# Designing a nanobody against a Fra a 1.06-like allergen

The target is major strawberry allergen Fra a 1.06-like, from Myrtales: MGVTCFSQEFTTSVSPSRMFKALVLESHNLIPKIVPQGIKSIEFVEGDGGVGSIKQTNFPEGGHFKCLKHRIDAIDTMNFICKYTLIEGDIIFDKLEKVVYEVKFEASSTGGCVCKMTSEYI

The starting nanobody, numbered sequentially along its chain: QVQLQESGGGLVQAGGSLRLSCAASAANFDFFFFGWYRQAPGKERAAAAAAVDGGGISAADSVKGRFTISRDNAKNTVYLQMNSLKPEDTAVYYCAAEFVMIPEVYYWGQGTQVTVSS

Modelled complex:
Amino acid sequence: MGVTCFSQEFTTSVSPSRMFKALVLESHNLIPKIVPQGIKSIEFVEGDGGVGSIKQTNFPEGGHFKCLKHRIDAIDTMNFICKYTLIEGDIIFDKLEKVVYEVKFEASSTGGCVCKMTSEYI
Amino acid sequence: QVQLQESGGGLVQAGGSLRLSCAASAANFDFFFFGWYRQAPGKERAAAAAAVDGGGISAADSVKGRFTISRDNAKNTVYLQMNSLKPEDTAVYYCAAEFVMIPEVYYWGQGTQVTVSS
Repeated sequence: MGVTCFSQEFTTSVSPSRMFKALVLESHNLIPKIVPQGIKSIEFVEGDGGVGSIKQTNFPEGGHFKCLKHRIDAIDTMNFICKYTLIEGDIIFDKLEKVVYEVKFEASSTGGCVCKMTSEYI
Repeated sequence: QVQLQESGGGLVQAGGSLRLSCAASAANFDFFFFGWYRQAPGKERAAAAAAVDGGGISAADSVKGRFTISRDNAKNTVYLQMNSLKPEDTAVYYCAAEFVMIPEVYYWGQGTQVTVSS
């Protein structure tokens, strides 16, 4: 049985650079403000945001997860690409699958961003 | 907070069409992928279609070419157009939202029943 890959995309009015800054470069400060009911906090448990850094996402009580950890595998600031791997999680009643994500923010013909994500389940 | 409410389900004859709607809360709609899933009696919940704006997440083979997902960012609404309906399409249909950077953060709607009679 081979690796399962899944791809998704959508368009937003926010520019690619602003999406990348908010969701990748400033994620620890901004994502909890973007989805405050779903994410309590994000912190670096290793590194400072560069490749090899590990981010821990902490969740509010009562949800599916207590925390998740992602390792940053690659950052391409020229093309607005980030690759990162879900390496650890504390979930209720289920086995954590290892997933490699790649997100890309591209210019839309309408002046915003096309957000593209690929998920590779191992 | 993301809250999802499906509507548009009902009883339809085989060969007919339905359009499902998923109303999402206004807050932060622009940061979520949306998809439609269905659960037939006695079966596991499975994808019916995923949200796409211009390039594709494959639909399941059984609905390919018959079901189309669309997204209206101005109305914070996602749609599922279902054509050429068959009795095997009978299921509860759910809208789901996944946060773009951390898809493990996801939300489900309450579901809407679709019944296709022969």

Every structure and outcome here is a computed prediction, with no experiment to confirm it.

## Step 1: F31D and Y107F

Problem: Do F31D in CDR1 and Y107F in CDR3 push affinity up or down?

Solution: Far down, by prediction, so the starting design stays. Binder Phe31 rests against target Met19, Leu23 and Ile34, whereas Asp31 finds no lasting partner and the nanobody docks differently. Charge probably suits this greasy patch poorly. Binder residue 107 only grazes the target in either form.

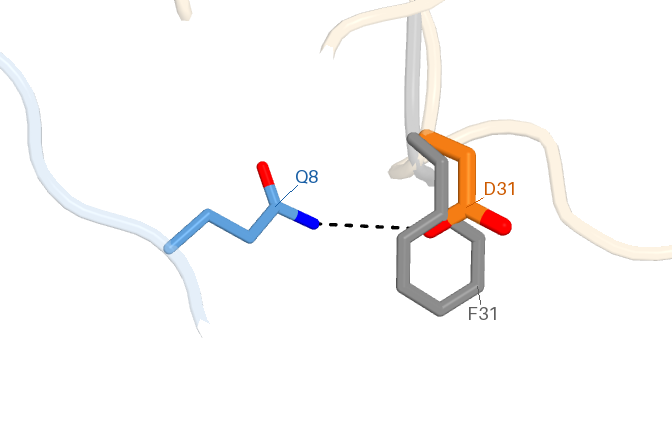
F31D near target Gln8, with the old binder overlaid on the new pose (old side chain gray, new orange, target residues blue). The close-ups each come from a single predicted structure, whose polar contacts are dashed; the discussion ignores those that don't recur across predictions.

## Step 2: A51S, G55F and V105D

Problem: How do A51S and G55F in CDR2, with V105D in CDR3, affect binding?

Solution: Predicted binding is about unchanged, and the mutations are not kept. Binder residue 51 stays out of contact, while Phe55 makes a backbone hydrogen bond with target Ser7. Asp105 keeps valine's contact with target Phe59 but trades Ile39 for Phe65. Gains and losses may cancel.

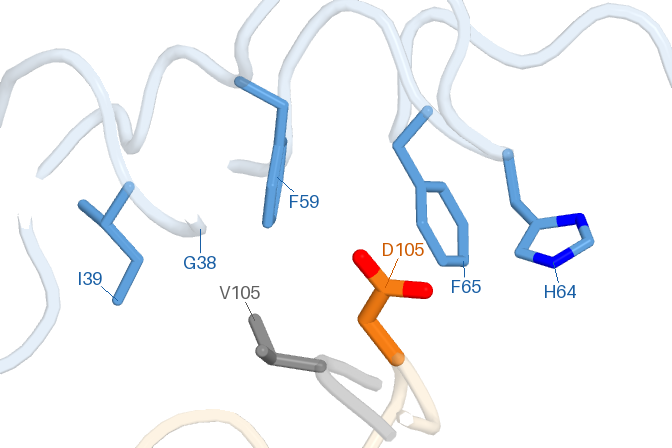
V105D with target Ile39, Phe59 and Phe65.

## Step 3: N28S and F99Y

Problem: Do N28S in CDR1 and F99Y in CDR3 change how the nanobody binds?

Solution: They seem to: predicted binding improves, making this the best design so far. Ser28 loses asparagine's hydrogen bond to the backbone of target Ile34. Tyr99 keeps target Ile31 but lets go of Val35 and Ile39. Binder Phe31 swaps target Met19 for Ala22. These contacts do not readily explain the gain.

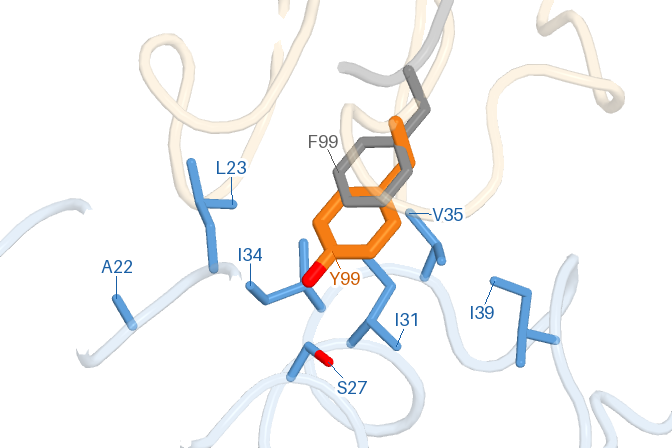
F99Y with target Ile31, Val35 and Ile39.

## Step 4: E98Q and V100I

Problem: Which way do E98Q and V100I, both in CDR3, move affinity?

Solution: Neither way, the prediction suggests, so both are set aside. Gln98 gives up glutamate's hydrogen bond to target Gln8. Ile100 keeps valine's contacts with target Phe10 and Leu23, exchanging Cys115 for Val103. This hydrophobic spot apparently tolerates an extra carbon.

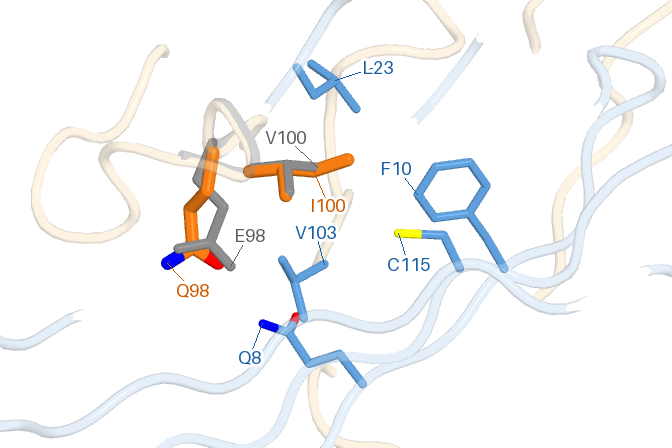
V100I and E98Q with target Gln8, Phe10 and Leu23.

## Step 5: E98Y and P103D

Problem: What is the effect of E98Y and P103D in CDR3?

Solution: Strongly unfavourable in the model, and neither is kept. Tyr98 still hydrogen-bonds to target Gln8. Pro103 lies against target Tyr101 and Met117, while Asp103 hydrogen-bonds to Tyr101, Ser119 and Tyr121. The pose shifts, and binder Phe33 loses target Glu9 and Met117. The new bonds may not repay burying a charge and losing proline's rigidity.

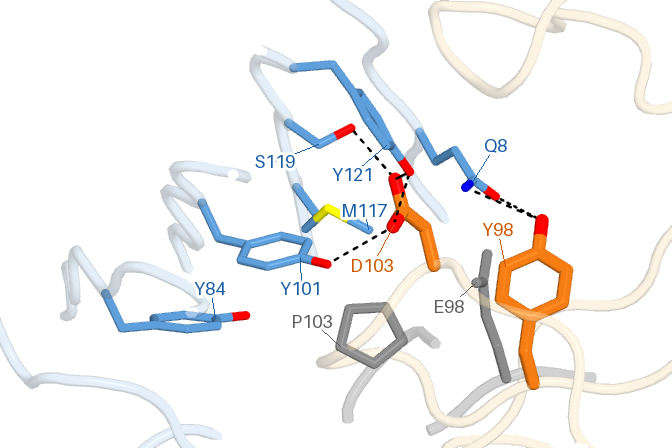
P103D and E98Y with target Gln8, Tyr101, Ser119 and Tyr121.

## Step 6: S58R and I102V

Problem: Do S58R in CDR2 and I102V in CDR3 make a difference?

Solution: They appear to: predicted binding strengthens, and both carry forward. Arg58 replaces serine's hydrogen bond to the target Cys5 backbone with one to Gln8, and leans on Phe6. Val102, though smaller than isoleucine, adds target Phe59 and His70 to Thr57, perhaps by seating better. Either mutation could be responsible.

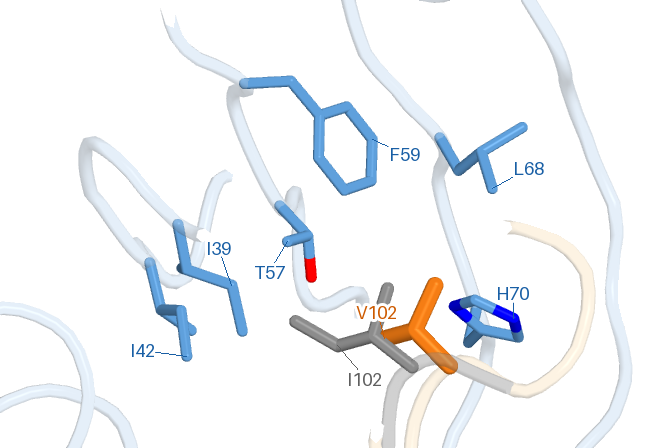
I102V with target Thr57, Phe59 and His70.

## Step 7: V52T and Y99F

Problem: Does affinity rise or fall with V52T in CDR2 and Y99F in CDR3?

Solution: It is predicted to fall, so the step 6 design stays. Binder residue 52 has no stable contact either way. Phe99 adds target Val35 to tyrosine's Leu23, Ile31 and Ile39, but binder Phe31 loses target Ala22 and Ile31. Tyrosine may help its neighbour settle against the helices.

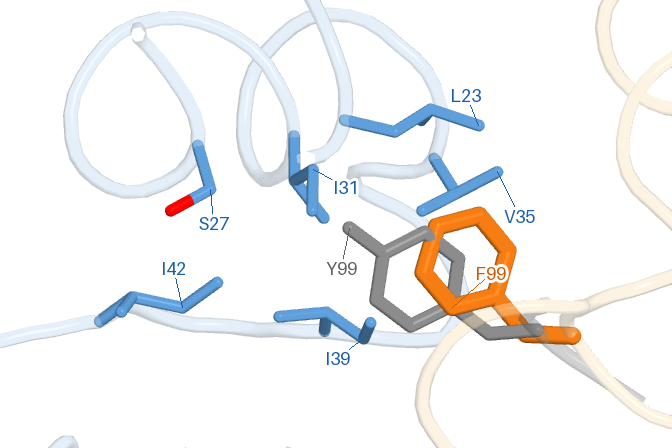
Y99F with target Leu23, Ile31, Val35 and Ile39.

## Step 8: R58Y and Y99F

Problem: How would you characterise R58Y in CDR2 combined with Y99F in CDR3?

Solution: Unfavourable: predicted binding suffers, and both are dropped. Tyr58 keeps target Phe6 but loses arginine's bond to Gln8, while binder Asp53 gains a salt bridge to target Lys116. Phe99 again adds target Val35, and binder Phe31 again loses target Ala22 and Ile31. The repetition points toward Y99F without isolating it.

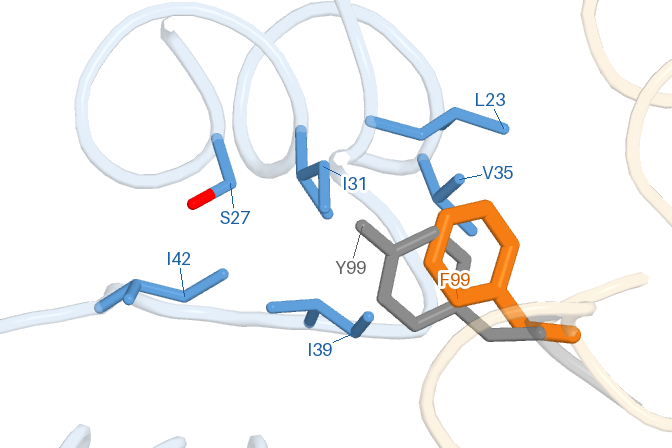
Y99F with target Leu23, Ile31, Val35 and Ile39.

## Step 9: S28N and F31T

Problem: Is binding affected by S28N and F31T in CDR1?

Solution: It seems so: predicted binding weakens sharply, and neither is kept. Binder Ser28 only brushes the target, but Phe31 spans target Met19, Ala22, Leu23, Ile31 and Ile34. Neither replacement holds a contact, and the nanobody adopts another pose. Threonine is probably too small and polar to replace the ring.

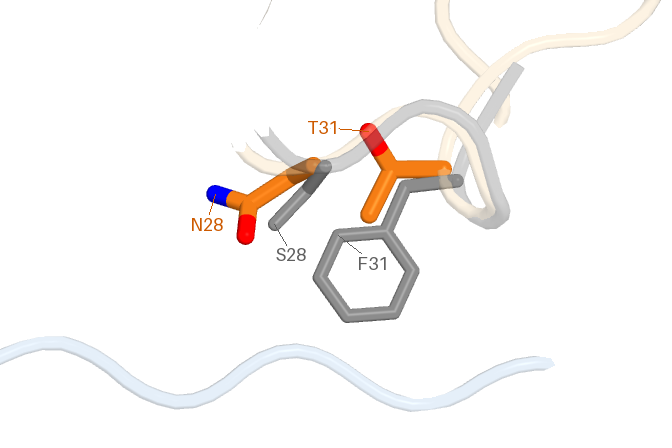
F31T and S28N, with the old binder overlaid on the new pose and no target residue near enough to draw.

## Step 10: F32W and E104F

Problem: Do F32W in CDR1 and E104F in CDR3 raise or lower affinity?

Solution: They lower predicted affinity greatly and are discarded. Trp32 keeps target Val35 and adds Gly38. Binder Glu104 hydrogen-bonds to target His70 and Tyr101 while lying against Leu68, Leu86 and Phe93. Phe104 cannot make those bonds and moves to target Phe6 and Tyr121. Despite its oily surroundings, this site seems to prefer a hydrogen-bond acceptor.

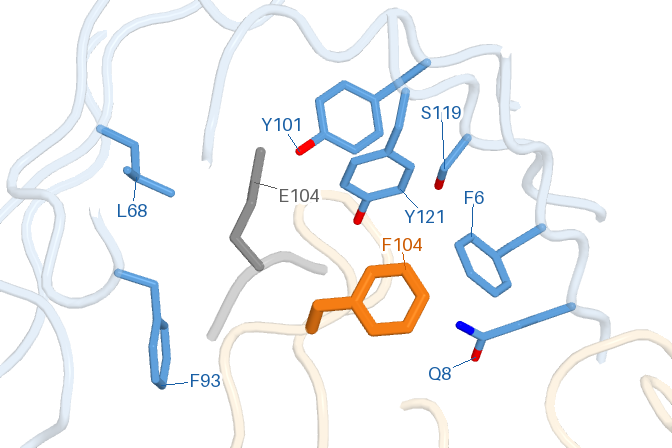
E104F with target Phe6, Leu68, Tyr101 and Tyr121.

## Step 11: F31V, F33Y and D53S

Problem: What do F31V and F33Y in CDR1, plus D53S in CDR2, do to binding?

Solution: Predicted binding suffers, so none carries forward. Val31 reaches only target Ile31 and Val35, leaving much of phenylalanine's patch behind. Tyr33 retains target Gln8 and Phe10 but loses Glu9 and Met117. Ser53 drops aspartate's faint contacts. Thinner hydrophobic packing is a plausible cause.

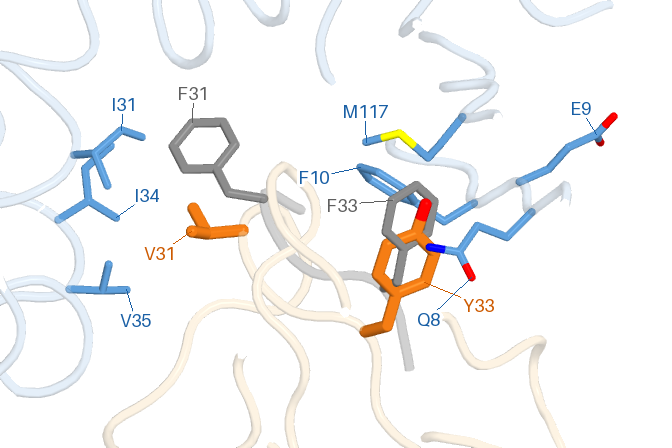
F33Y and F31V with target Gln8, Phe10, Ile31 and Val35.

## Step 12: P103S and Y107F

Problem: Do P103S and Y107F in CDR3 matter for binding?

Solution: They seem to: modelled binding weakens, and both are left behind. Ser103 still touches target Tyr101 but lacks proline's stiffness. Phe107 stays against target Gly38, without the hydroxyl that bonds tyrosine to that backbone. Binder Met101 also loses its backbone bond to target Tyr84, so the loop may be less firmly held.

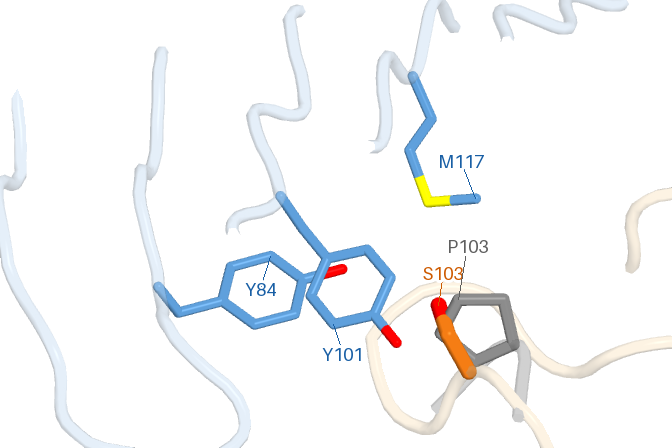
P103S with target Tyr84, Tyr101 and Met117.

## Step 13: F31L, E98F and E104H

Problem: Up or down for affinity with F31L in CDR1 and E98F and E104H in CDR3?

Solution: Steeply down in the prediction, and all are dropped. Leu31 retains only target Leu23 and Ile34, and Phe98 loses the hydrogen bond to target Gln8. His104 rests on target Phe65 and Leu68 without glutamate's bonds to His70 and Tyr101. The pose shifts, plausibly because several anchors loosen together.

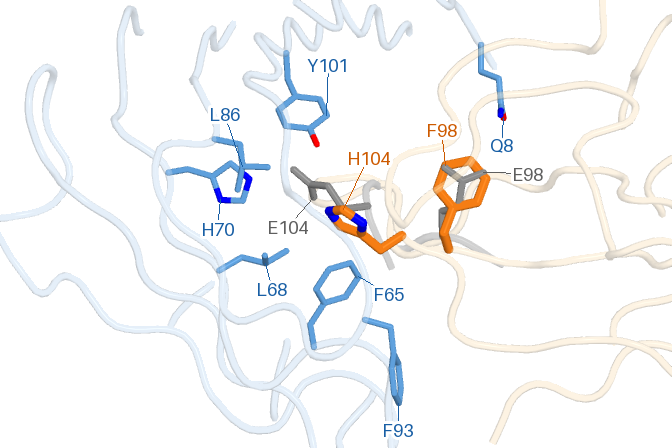
E104H and E98F with target Gln8, Phe65, Leu68, His70 and Tyr101.

## Step 14: F32I and V100P

Problem: How does binding respond to F32I in CDR1 and V100P in CDR3?

Solution: It is predicted to suffer badly, so neither stays. Ile32 leaves target Val35 and merely skims Phe10. Pro100 keeps target Leu23 but loses Phe10 and Cys115, and binder Phe31 loses much of its helical patch. Proline restricts the backbone and removes its NH, which may distort the loop.

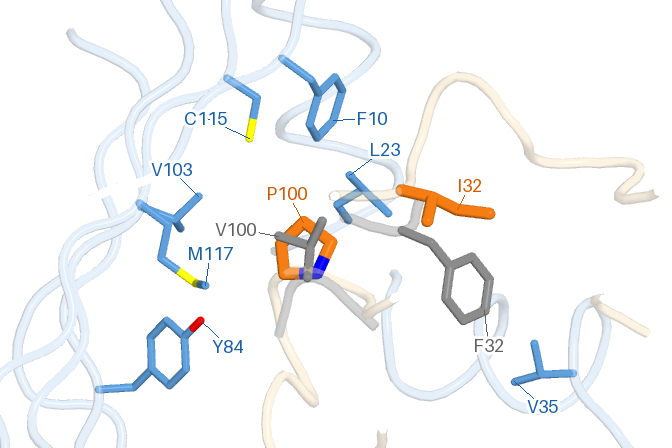
V100P and F32I with target Phe10, Leu23, Val35 and Cys115.

## Step 15: S28W, R58W and Y106K

Problem: Do S28W in CDR1, R58W in CDR2 and Y106K in CDR3 alter binding?

Solution: They appear to: predicted binding improves, giving a new best design so far. Trp28 settles on target Val35, which serine only grazes. Trp58 keeps target Phe6 without arginine's bond to Gln8. Binder residue 106 has no firm contact either way, and framework Val2 gains target Gln37. The broad rings may cover hydrophobic surface better, though no mutation is tested alone.

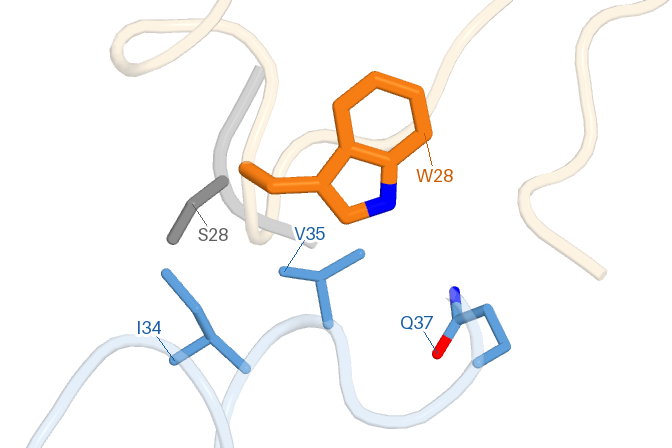
S28W with target Ile34, Val35 and Gln37.

## Step 16: A27G, G54S and Y107L

Problem: Where do A27G in CDR1, G54S in CDR2 and Y107L in CDR3 take affinity?

Solution: Far lower, by prediction, so the step 15 design stays. Gly27 loses alanine's light touch on target Ile34. Ser54 still bonds to target Glu9, though no longer backbone to backbone. Leu107 contacts target Val35 and Gly38 but forfeits tyrosine's hydrogen bond. These modest changes do not fully explain so large a drop.

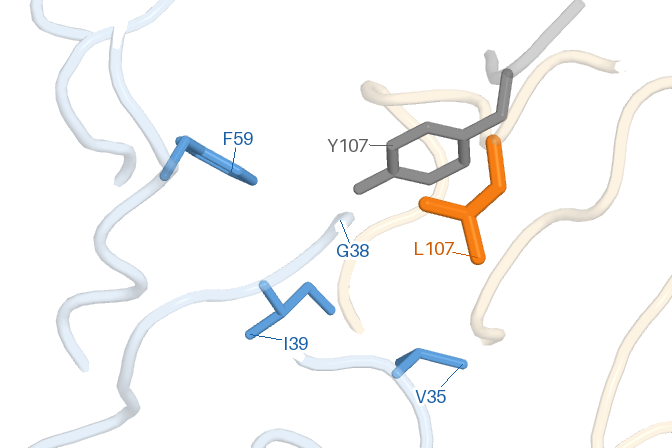
Y107L with target Val35 and Gly38.

## Step 17: F31R and I57L

Problem: What is the effect of F31R in CDR1 and I57L in CDR2?

Solution: Very unfavourable for predicted binding, and both are discarded. Of phenylalanine's partners, Arg31 keeps only target Leu23, while Leu57 loses isoleucine's contact with target Phe6. Arginine has length, but its charged tip is probably a poor match for these nonpolar helix faces.

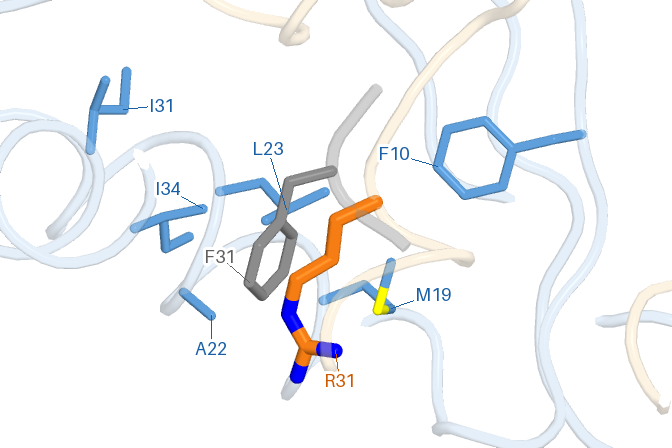
F31R with target Met19, Ala22, Leu23, Ile31 and Ile34.

## Step 18: F31V and Y99W

Problem: Do F31V in CDR1 and Y99W in CDR3 influence binding?

Solution: They seem to: predicted binding weakens greatly, and neither is kept. Val31 holds only target Met19 and Leu23. Trp99 keeps target Leu23 and Ile31 and trades Ile39 for Ile34. A bigger ring nearby apparently cannot make up for the shrunken side chain at binder position 31.

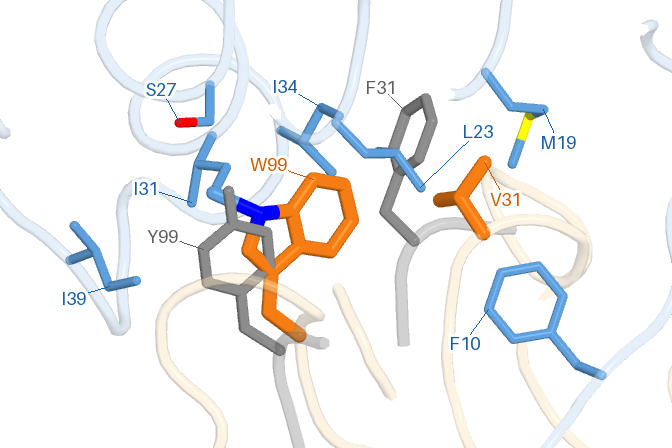
F31V and Y99W with target Met19, Leu23, Ile31 and Ile34.

## What the predictions favor

The best design overall comes from step 15 and carries N28W, S58W, F99Y, I102V and Y106K. It is predicted to bind far better than the start, with a confidently modelled interface.

Its sequence is: QVQLQESGGGLVQAGGSLRLSCAASAAWFDFFFFGWYRQAPGKERAAAAAAVDGGGIWAADSVKGRFTISRDNAKNTVYLQMNSLKPEDTAVYYCAAEYVMVPEVKYWGQGTQVTVSS

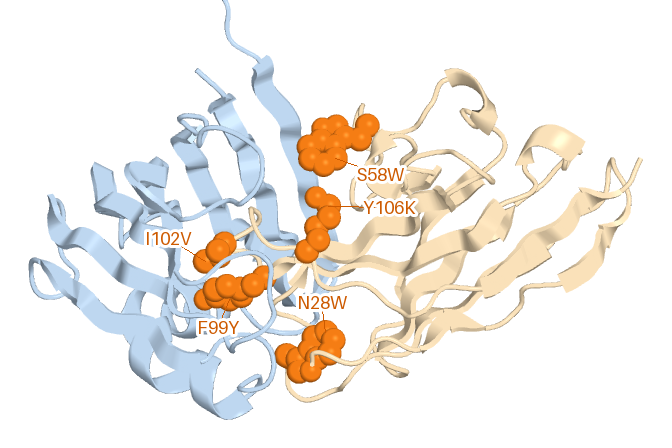
The final complex, with the target pale blue, the binder pale orange and side chains changed from the start as orange spheres.

Since mutations always come in groups, preferences at single positions are inferences. Against the target's helices, the predictions favor aromatic binder residues: Phe31 above all, Tyr99 beside it, and Trp28 and Phe32 on neighbouring target Val35. Along the strands, they favor binder Phe33 on target Phe10 and Met117, with Ile57 and Trp58 on target Phe6.

In CDR3, they favor valine or isoleucine at 100, the untested Met101, compact Val102 and rigid Pro103. Polar anchors complete the fit: binder Glu104 bonds to target His70 and Tyr101, and binder Tyr107 to the target Gly38 backbone.

The changes to avoid are smaller or charged residues at binder position 31, proline at 100, polar replacements for Pro103, and anything that strips the hydrogen bonds from Glu104 or Tyr107.